Side-chain variants of a nanobody designed against VapC32

The site considered here on ribonuclease VapC32 of Mycobacterium tuberculosis poses a problem of mixed chemistry. Its helices present leucines, valines and a tryptophan alongside several acidic residues, so a binder has to cover nonpolar surface while leaving the carboxylates either solvated or paired. All structures and binding effects described below are computed rather than measured.

Target sequence: MILVDTSVWIEHLRAADARLVELLGDDEAGCHPLVIEELALGSIKQRDVVLDLLANLYQFPVVTHDEVLRLVGRRRLWGRGLGAVDANLLGSVALVGGARLWTRDKRLKAACAESGVALAEEVS

Starting nanobody sequence: QLQLVESGGGLVQAGGSMRLSCAASRNVSGWLTGWHRQAPGKQRELVAKIFRDDTDYADSVKGRFTISRDNTKNTVYLQMNSLKVEDTAVYYCAAYDFLALATYWGQGTQVTVSS

Co-folded model of the target and the binder:
């Protein structure tokens, strides 16, 4: 199961991403409630349809406020330009066995690598 | 992997009726689903489509064909009445996912209308 973050969804919705199409067809693309919240604040074509379909994907567990703060301190995620949603996604992927994170954000990628959170393989 | 499997095609006399079924391997209730057909030597054409409660039909089949769906069975139907020889074609089920921005196709089922 691959957690697809906001940055990947945004680019896909502008111009279809062949890798994401494949993951969706294989039922291996997962979503996160906070990613849906971020997408809902943007301008989305076919808004009500797209938000409903995102909600029907596998939903990663949301990490609690206190758990996120502990994770940020313990893994030294502060002062690196990460957002609150990014920190939650990192914790959420760690809670799901065999899960990987797909992001376009280099800072989040670096934080995942340092924290031992698996990243989705990129196809060049 | 999403699979679409058509059934119900075959040989029928002109003026007859036939119902096509398209079984999806998973929930497609939020998708745009429909039927296309391709007659020999012609391009594939839309016959009927359904999205939520909205249906649309090609002019050549209006009043004769009815598209419907059963979301509990993940199945889309095409009821074809008053069939004509010109309705002879391979009929394809299609499902468009607004999230993937991609269309999935069935293998097709042959419909042959004899005079």
């Amino acid at each position: 199961m691959i957690l697809v973050d906001t940055s990947v969804w945004i680019e896909h919705l502008r111009a279809a991403d062949a890798r994401l199409v494949e993951l969706l067809g294989d039922d291996e693309a997962g979503c996160h409630p906070l990613v849906i919240e971020e997408l809902a604040l943007g301008s989305i074509k076919q808004r009500d349809v797209v938000l409903d379909l995102l909600a029907n994907l596998y939903q990663f567990p949301v990490v609690t406020h206190d758990e996120v703060l502990r994770l940020v301190g313990r893994r030294r995620l502060w002062g690196r330009g990460l957002g609150a949603v990014d920190a939650n996604l990192l914790g959420s992927v760690a809670l799901v066995g065999g899960a990987r994170l797909w992001t376009r954000d280099k800072r989040l990628k670096a934080a995942c690598a340092e924290s031992g959170v698996a990243l989705a393989e990129e196809v060049s | 992997q999403l699979q679409l499997v058509e059934s119900g095609g075959g040989l029928v006399q002109a003026g007859g009726s036939m119902r096509l079924s398209c079984a999806a391997s998973r929930n497609v209730s939020g998708w745009l689903t429909g039927w296309h057909r391709q007659a020999p030597g012609k391009q594939r054409e839309l016959v009927a489509k359904i999205f939520r409660d909205d249906t649309d039909y090609a002019d050549s089949v209006k009043g004769r064909f009815t598209i419907s769906r059963d979301n509990t069975k993940n199945t889309v139907y095409l009821q074809m009445n008053s069939l004509k020889v010109e309705d002879t074609a391979v009929y394809y089920c299609a499902a468009y996912d607004f999230l993937a921005l991609a269309t999935y196709w069935g293998q097709g089922t042959q419909v042959t209308v004899s005079s």

Residues are numbered sequentially along each chain, without an antibody numbering scheme. Every mutation is in the 115-residue binder. Each mutant is made from and compared with the template, the best design up to that point, and replaces it only if it ranks higher.

Binding to the target after R26I is predicted to be reduced. In the template, R26 of CDR1 forms a salt bridge with target D27 and a hydrogen bond to the backbone of target L24. An isoleucine side chain can make neither, which may be why the mutant has no reliable bound pose.

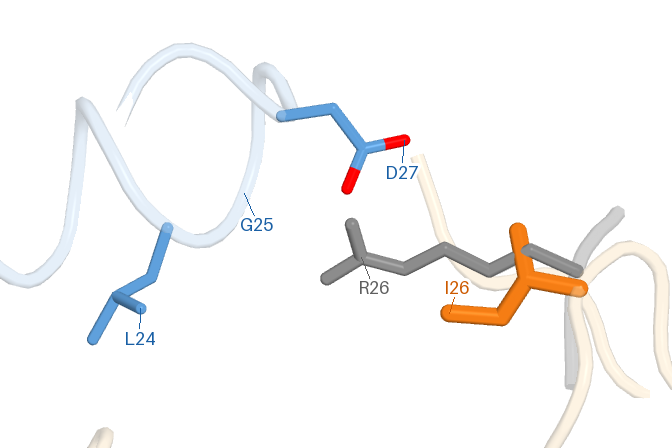
R26I beside target L24, G25 and D27, with the old side chain in gray, the new one in orange and target residues in blue. In every panel, a dashed line is a polar contact in that particular model; the discussion ignores those that don't recur across predictions.

Bearing F98W/A100V, the binder is expected to bind far less strongly. Both positions lie in CDR3, where F98 rests against target V49 and A100 against target L24. The mutant cannot be placed on the target with confidence. The larger indole or the β-branched valine may fit poorly, but their effects cannot be separated here.

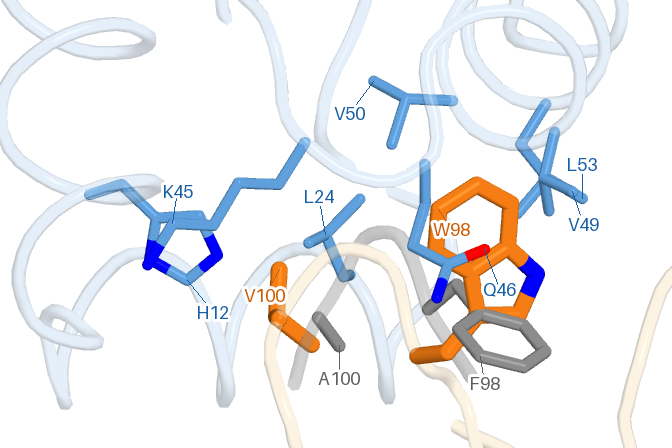
F98W/A100V overlaid on the template's pose, near target L24, Q46, V49 and L53.

In the computational screen, R26T is predicted to weaken binding greatly. No dependable complex emerges. Threonine is polar but short and uncharged, so its hydroxyl is probably no substitute for the guanidinium that reaches target D27 and the L24 backbone.

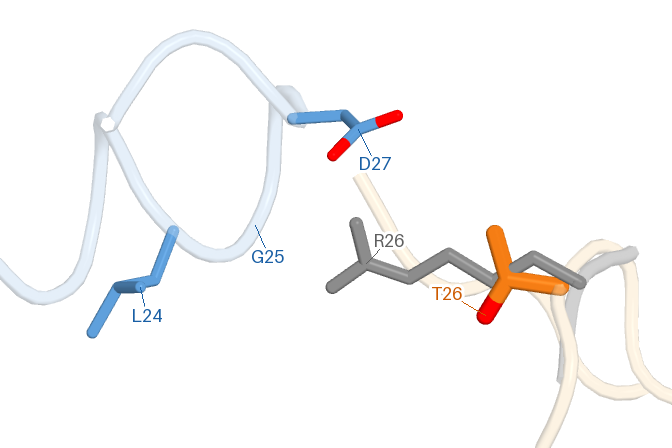
R26T overlaid on the template's pose, with target L24, G25 and D27.

Within the binder, L99Y sharply decreases predicted affinity. L99 of CDR3 sits among target W9, L24, L53, L54 and L57, and its backbone hydrogen-bonds to target H12. Tyrosine would bring a longer, rigid ring and a hydroxyl into this nonpolar cluster, a plausible reason why the mutant's placement is uncertain.

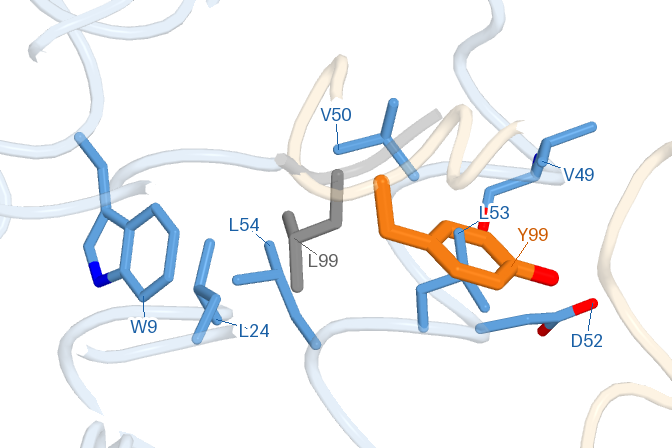
L99Y overlaid on the template's pose, among target W9, L24, L53 and L54.

F98L likely makes a much poorer binder than the template, according to the prediction. Leucine keeps this CDR3 position hydrophobic, yet no trustworthy pose results. The contact with target V49 may depend on the reach or flat face of the phenyl ring.

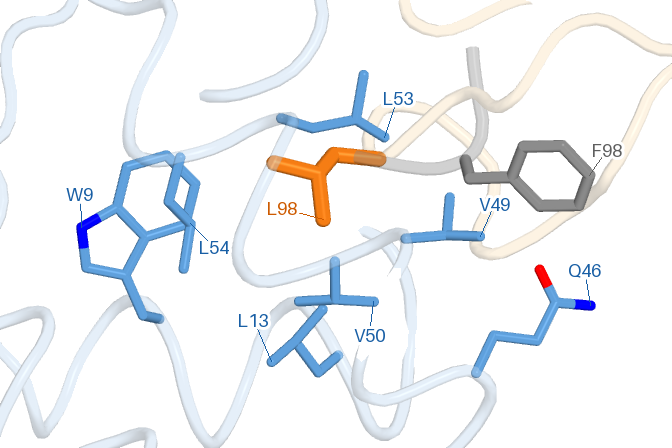
F98L with nearby target residues, including Q46, V49, V50 and L53.

Binding after R26N is computed to be greatly reduced, and the bound geometry is unresolved. Asparagine can donate hydrogen bonds but offers no charge to target D27. That nonpolar, hydroxyl and amide replacements all fall short suggests a need for arginine's charge, its length, or both.

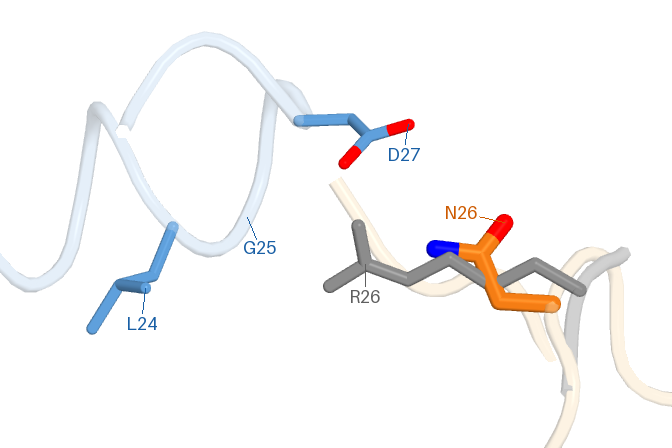
R26N overlaid on the template's pose, beside target L24, G25 and D27.

With the R52Y substitution, the binder is modelled as binding less strongly. R52 of CDR2 forms salt bridges with target D48 and D52. Tyrosine cannot balance these carboxylates, which probably accounts for the loss, although the mutant's own contacts cannot be assigned reliably.

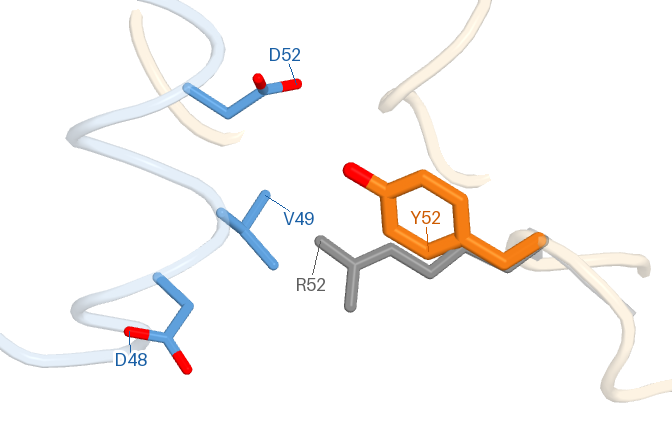
R52Y with target D48, V49 and D52.

In the screen, Y104L is predicted to strengthen binding. Y104, at the end of CDR3, lies against target G25, whereas the leucine makes no persistent contact with the target. The contacts therefore do not explain the gain. Y104L is carried into the template.

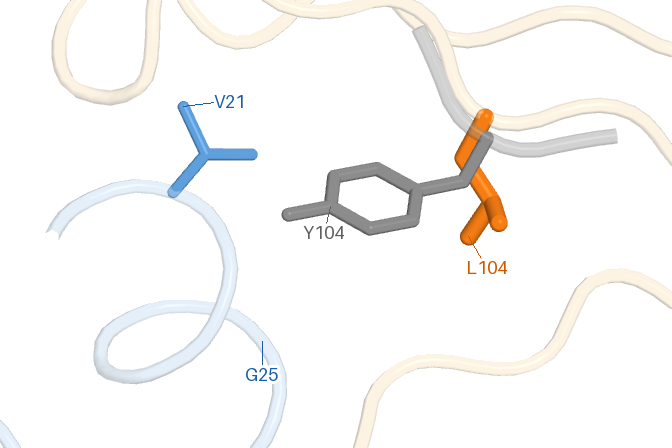
Y104L with target V21 and G25.

The G30L change increases the binder's computed affinity. G30 of CDR1 only grazes target V49, while leucine extends to pack against target D52 and L53. A nonpolar side chain here appears to cover helix surface that glycine leaves open. The template now carries G30L/Y104L.

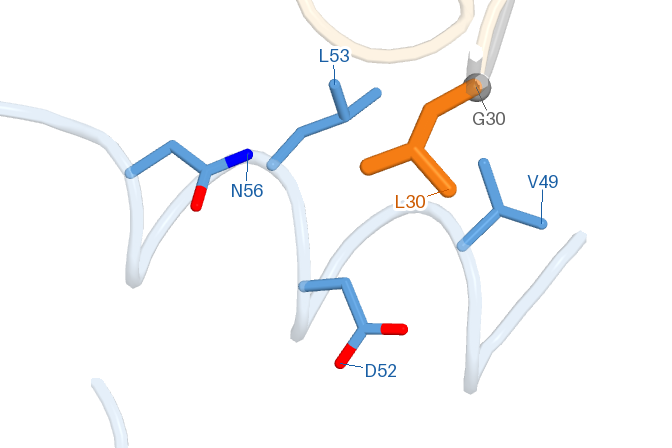
G30L with target V49, D52, L53 and N56.

F51L gives a binder predicted to be on par with the template. Phenylalanine and leucine at this CDR2 position both lean on target V49, so an aromatic ring seems dispensable here, unlike at binder position 98, which contacts the same valine. The template keeps F51.

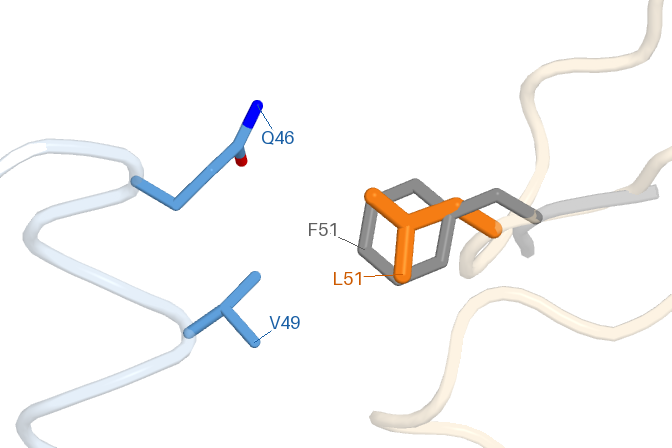
F51L with target Q46 and V49.

Binding after L99Y, now made in the G30L/Y104L template, is again predicted to fall steeply. Leucine's contacts with target W9 and the surrounding leucines give way to an ill-defined pose. The gains elsewhere evidently do not compensate for tyrosine at this position.

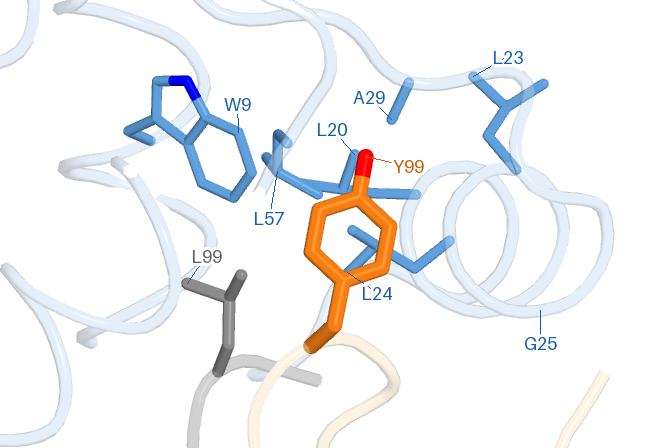
L99Y overlaid on the template's pose, near target W9, L20, L23, L24 and L57.

Bearing A100N, the binder is expected to bind far more weakly. In this template, A100 lightly brushes target H12, A16, V21 and L24. Asparagine presses against target V21 and L24, and binder L99 loses its contact with L24. Closer contact need not be favorable: an amide set against aliphatic side chains probably gives up water without gaining hydrogen-bond partners.

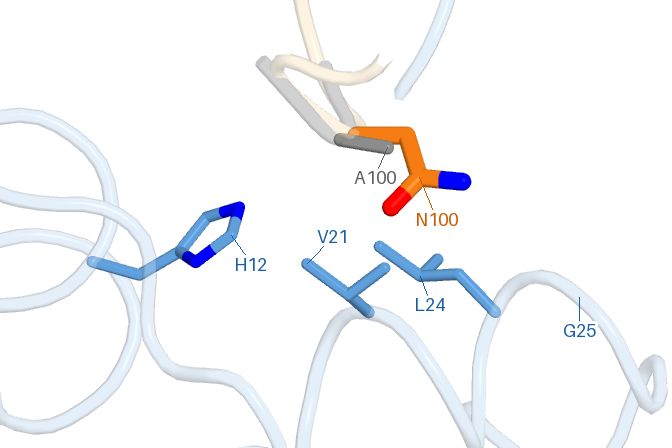
A100N with target H12, V21, L24 and G25.

In the computational screen, D97N is predicted to strengthen binding. Both residues at this CDR3 position make only marginal contact with target L53, and binder L99 again loses its contact with target L24, so the contacts offer no clear explanation. Removing a negative charge near an acidic surface may help, but this is conjecture. The template becomes G30L/D97N/Y104L.

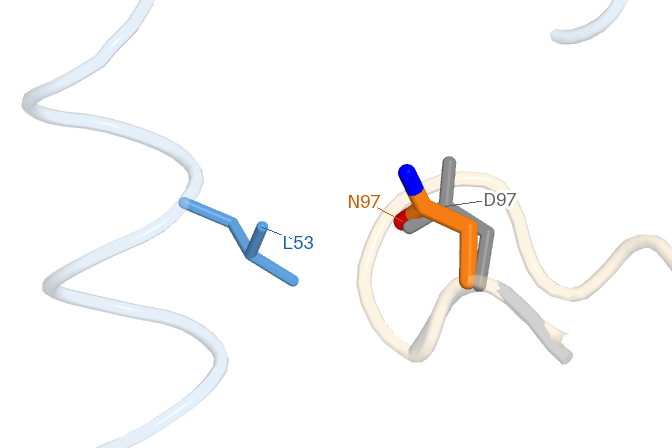
D97N with target L53.

Within the binder, T33V leaves predicted affinity about the same. The mutation exchanges a hydroxyl for a methyl group in CDR1, and neither residue engages the target consistently. The salt bridge from binder R52 to target D48 disappears without evident cost. T33 is retained.

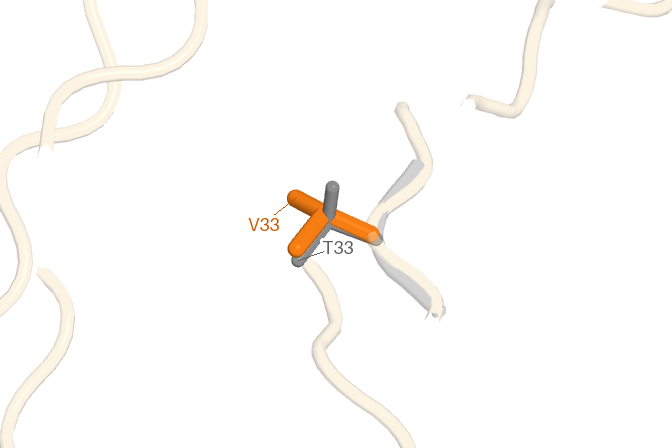
T33V, with no target residue close enough to be drawn.

The reversion L104Y is predicted to be roughly level with the template. Tyrosine just reaches target G25, where leucine has no lasting contact. Leucine's earlier advantage is not reproduced in this background, suggesting that the preference at this peripheral position depends on context. The template keeps L104.

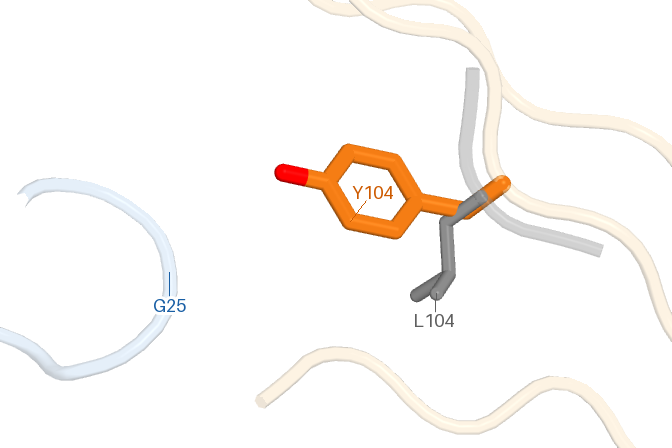
L104Y with target G25.

Binding after L99W is computed to be greatly reduced. The template's leucine contacts target W9, L53, L54 and L57 and holds its backbone hydrogen bond to target H12, whereas the mutant cannot be positioned with any certainty. Since tryptophan is largely nonpolar, its bulk and shape are the likely problem, as they may be for tyrosine.

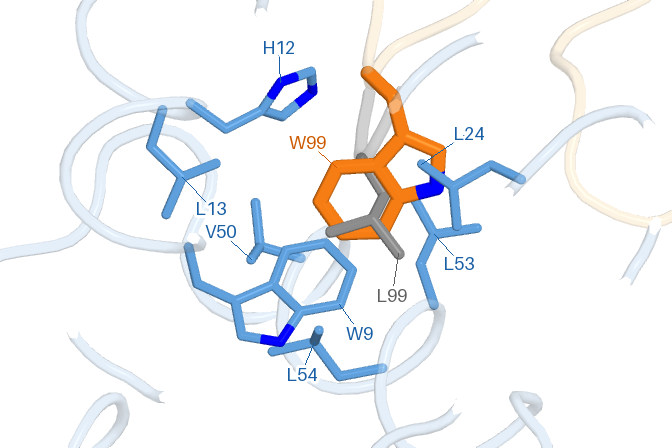
L99W among target residues including W9, H12, L53 and L54.

Carrying A100M/L104Y, the binder is predicted to bind more strongly. In this template, A100 contacts target L24 and makes a backbone hydrogen bond to target H12. Methionine instead packs against target V21 and L24, while Y104 skims target G25. Binder R52 also shifts its salt bridge from target D48 to D52. Because L104Y alone is about neutral in the same template, A100M probably supplies the gain, though the two may cooperate. Methionine meets the same target residues as asparagine does, but with a flexible, nonpolar chain better matched to them. Both mutations are carried forward.

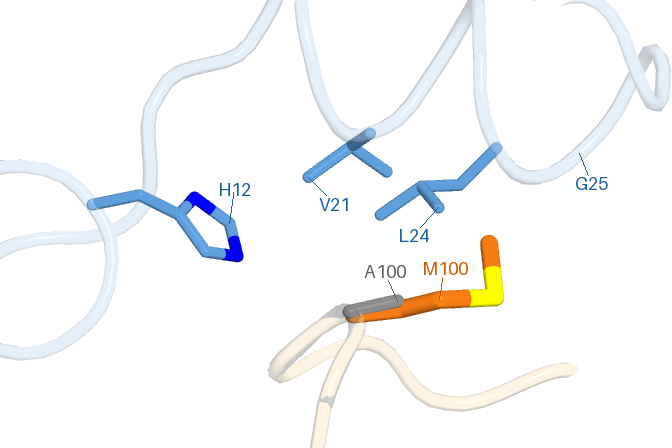
A100M with target H12, V21, L24 and G25.

In the screen, L99S is predicted to weaken binding severely, and no convincing pose is found. Serine could in principle keep the backbone hydrogen bond to target H12, but it is presumably too small and polar to fill the space among target W9, L53, L54 and L57. Smaller and larger replacements thus both rank far below leucine.

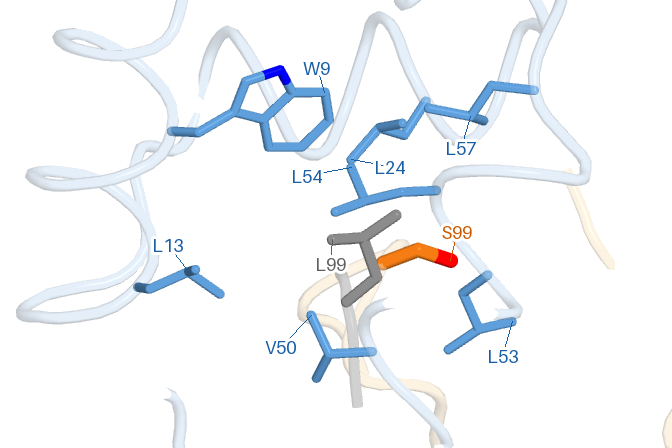
L99S overlaid on the template's pose, among target W9, L53, L54 and L57.

The M100P change greatly decreases modelled affinity and leaves the binding mode undetermined. Proline lacks methionine's reach toward target V21 and L24. It also removes a backbone NH and restricts the chain next to binder L99, which may distort CDR3. M100 stays.

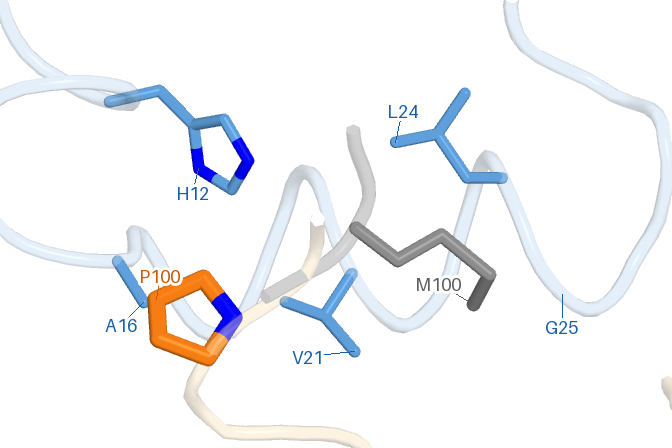
M100P overlaid on the template's pose, with target H12, A16, V21, L24 and G25.

The best design of the series is G30L/D97N/A100M, with position 104 back at its original tyrosine. It ranks far above the starting nanobody in predicted binding, and its interface is modelled with confidence.

Final sequence: QLQLVESGGGLVQAGGSMRLSCAASRNVSLWLTGWHRQAPGKQRELVAKIFRDDTDYADSVKGRFTISRDNTKNTVYLQMNSLKVEDTAVYYCAAYNFLMLATYWGQGTQVTVSS

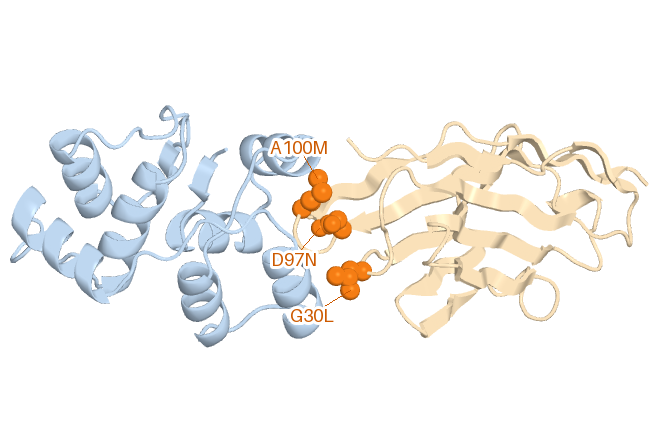
The final complex, with the target in pale blue, the binder in pale orange and the side chains of G30L/D97N/A100M as orange spheres.

The predictions favor a binder whose CDR3 lays a run of well-fitted hydrophobic side chains across this site. Position 99 calls for leucine among target W9, L53, L54 and L57, with its backbone bonded to target H12. On either side, phenylalanine at 98 covers target Q46 and V49, and methionine at 100 reaches target V21 and L24. Leucine at 30 extends the packing to target D52 and L53, position 51 accepts phenylalanine or leucine, and neutral asparagine is preferred to aspartate at 97. Binder L101 also contacts target H12, L13 and A16, and binder Q1 hydrogen-bonds to target G25 and D26, but neither is tested by mutation.

Around this core, the predictions favor arginines at binder positions 26 and 52, paired with target D27 and D52 respectively, while positions 33 and 104 allow some latitude. The changes to avoid are neutral replacements for either arginine, a bulky aromatic or small polar residue at 99, leucine at 98, and asparagine or proline at 100.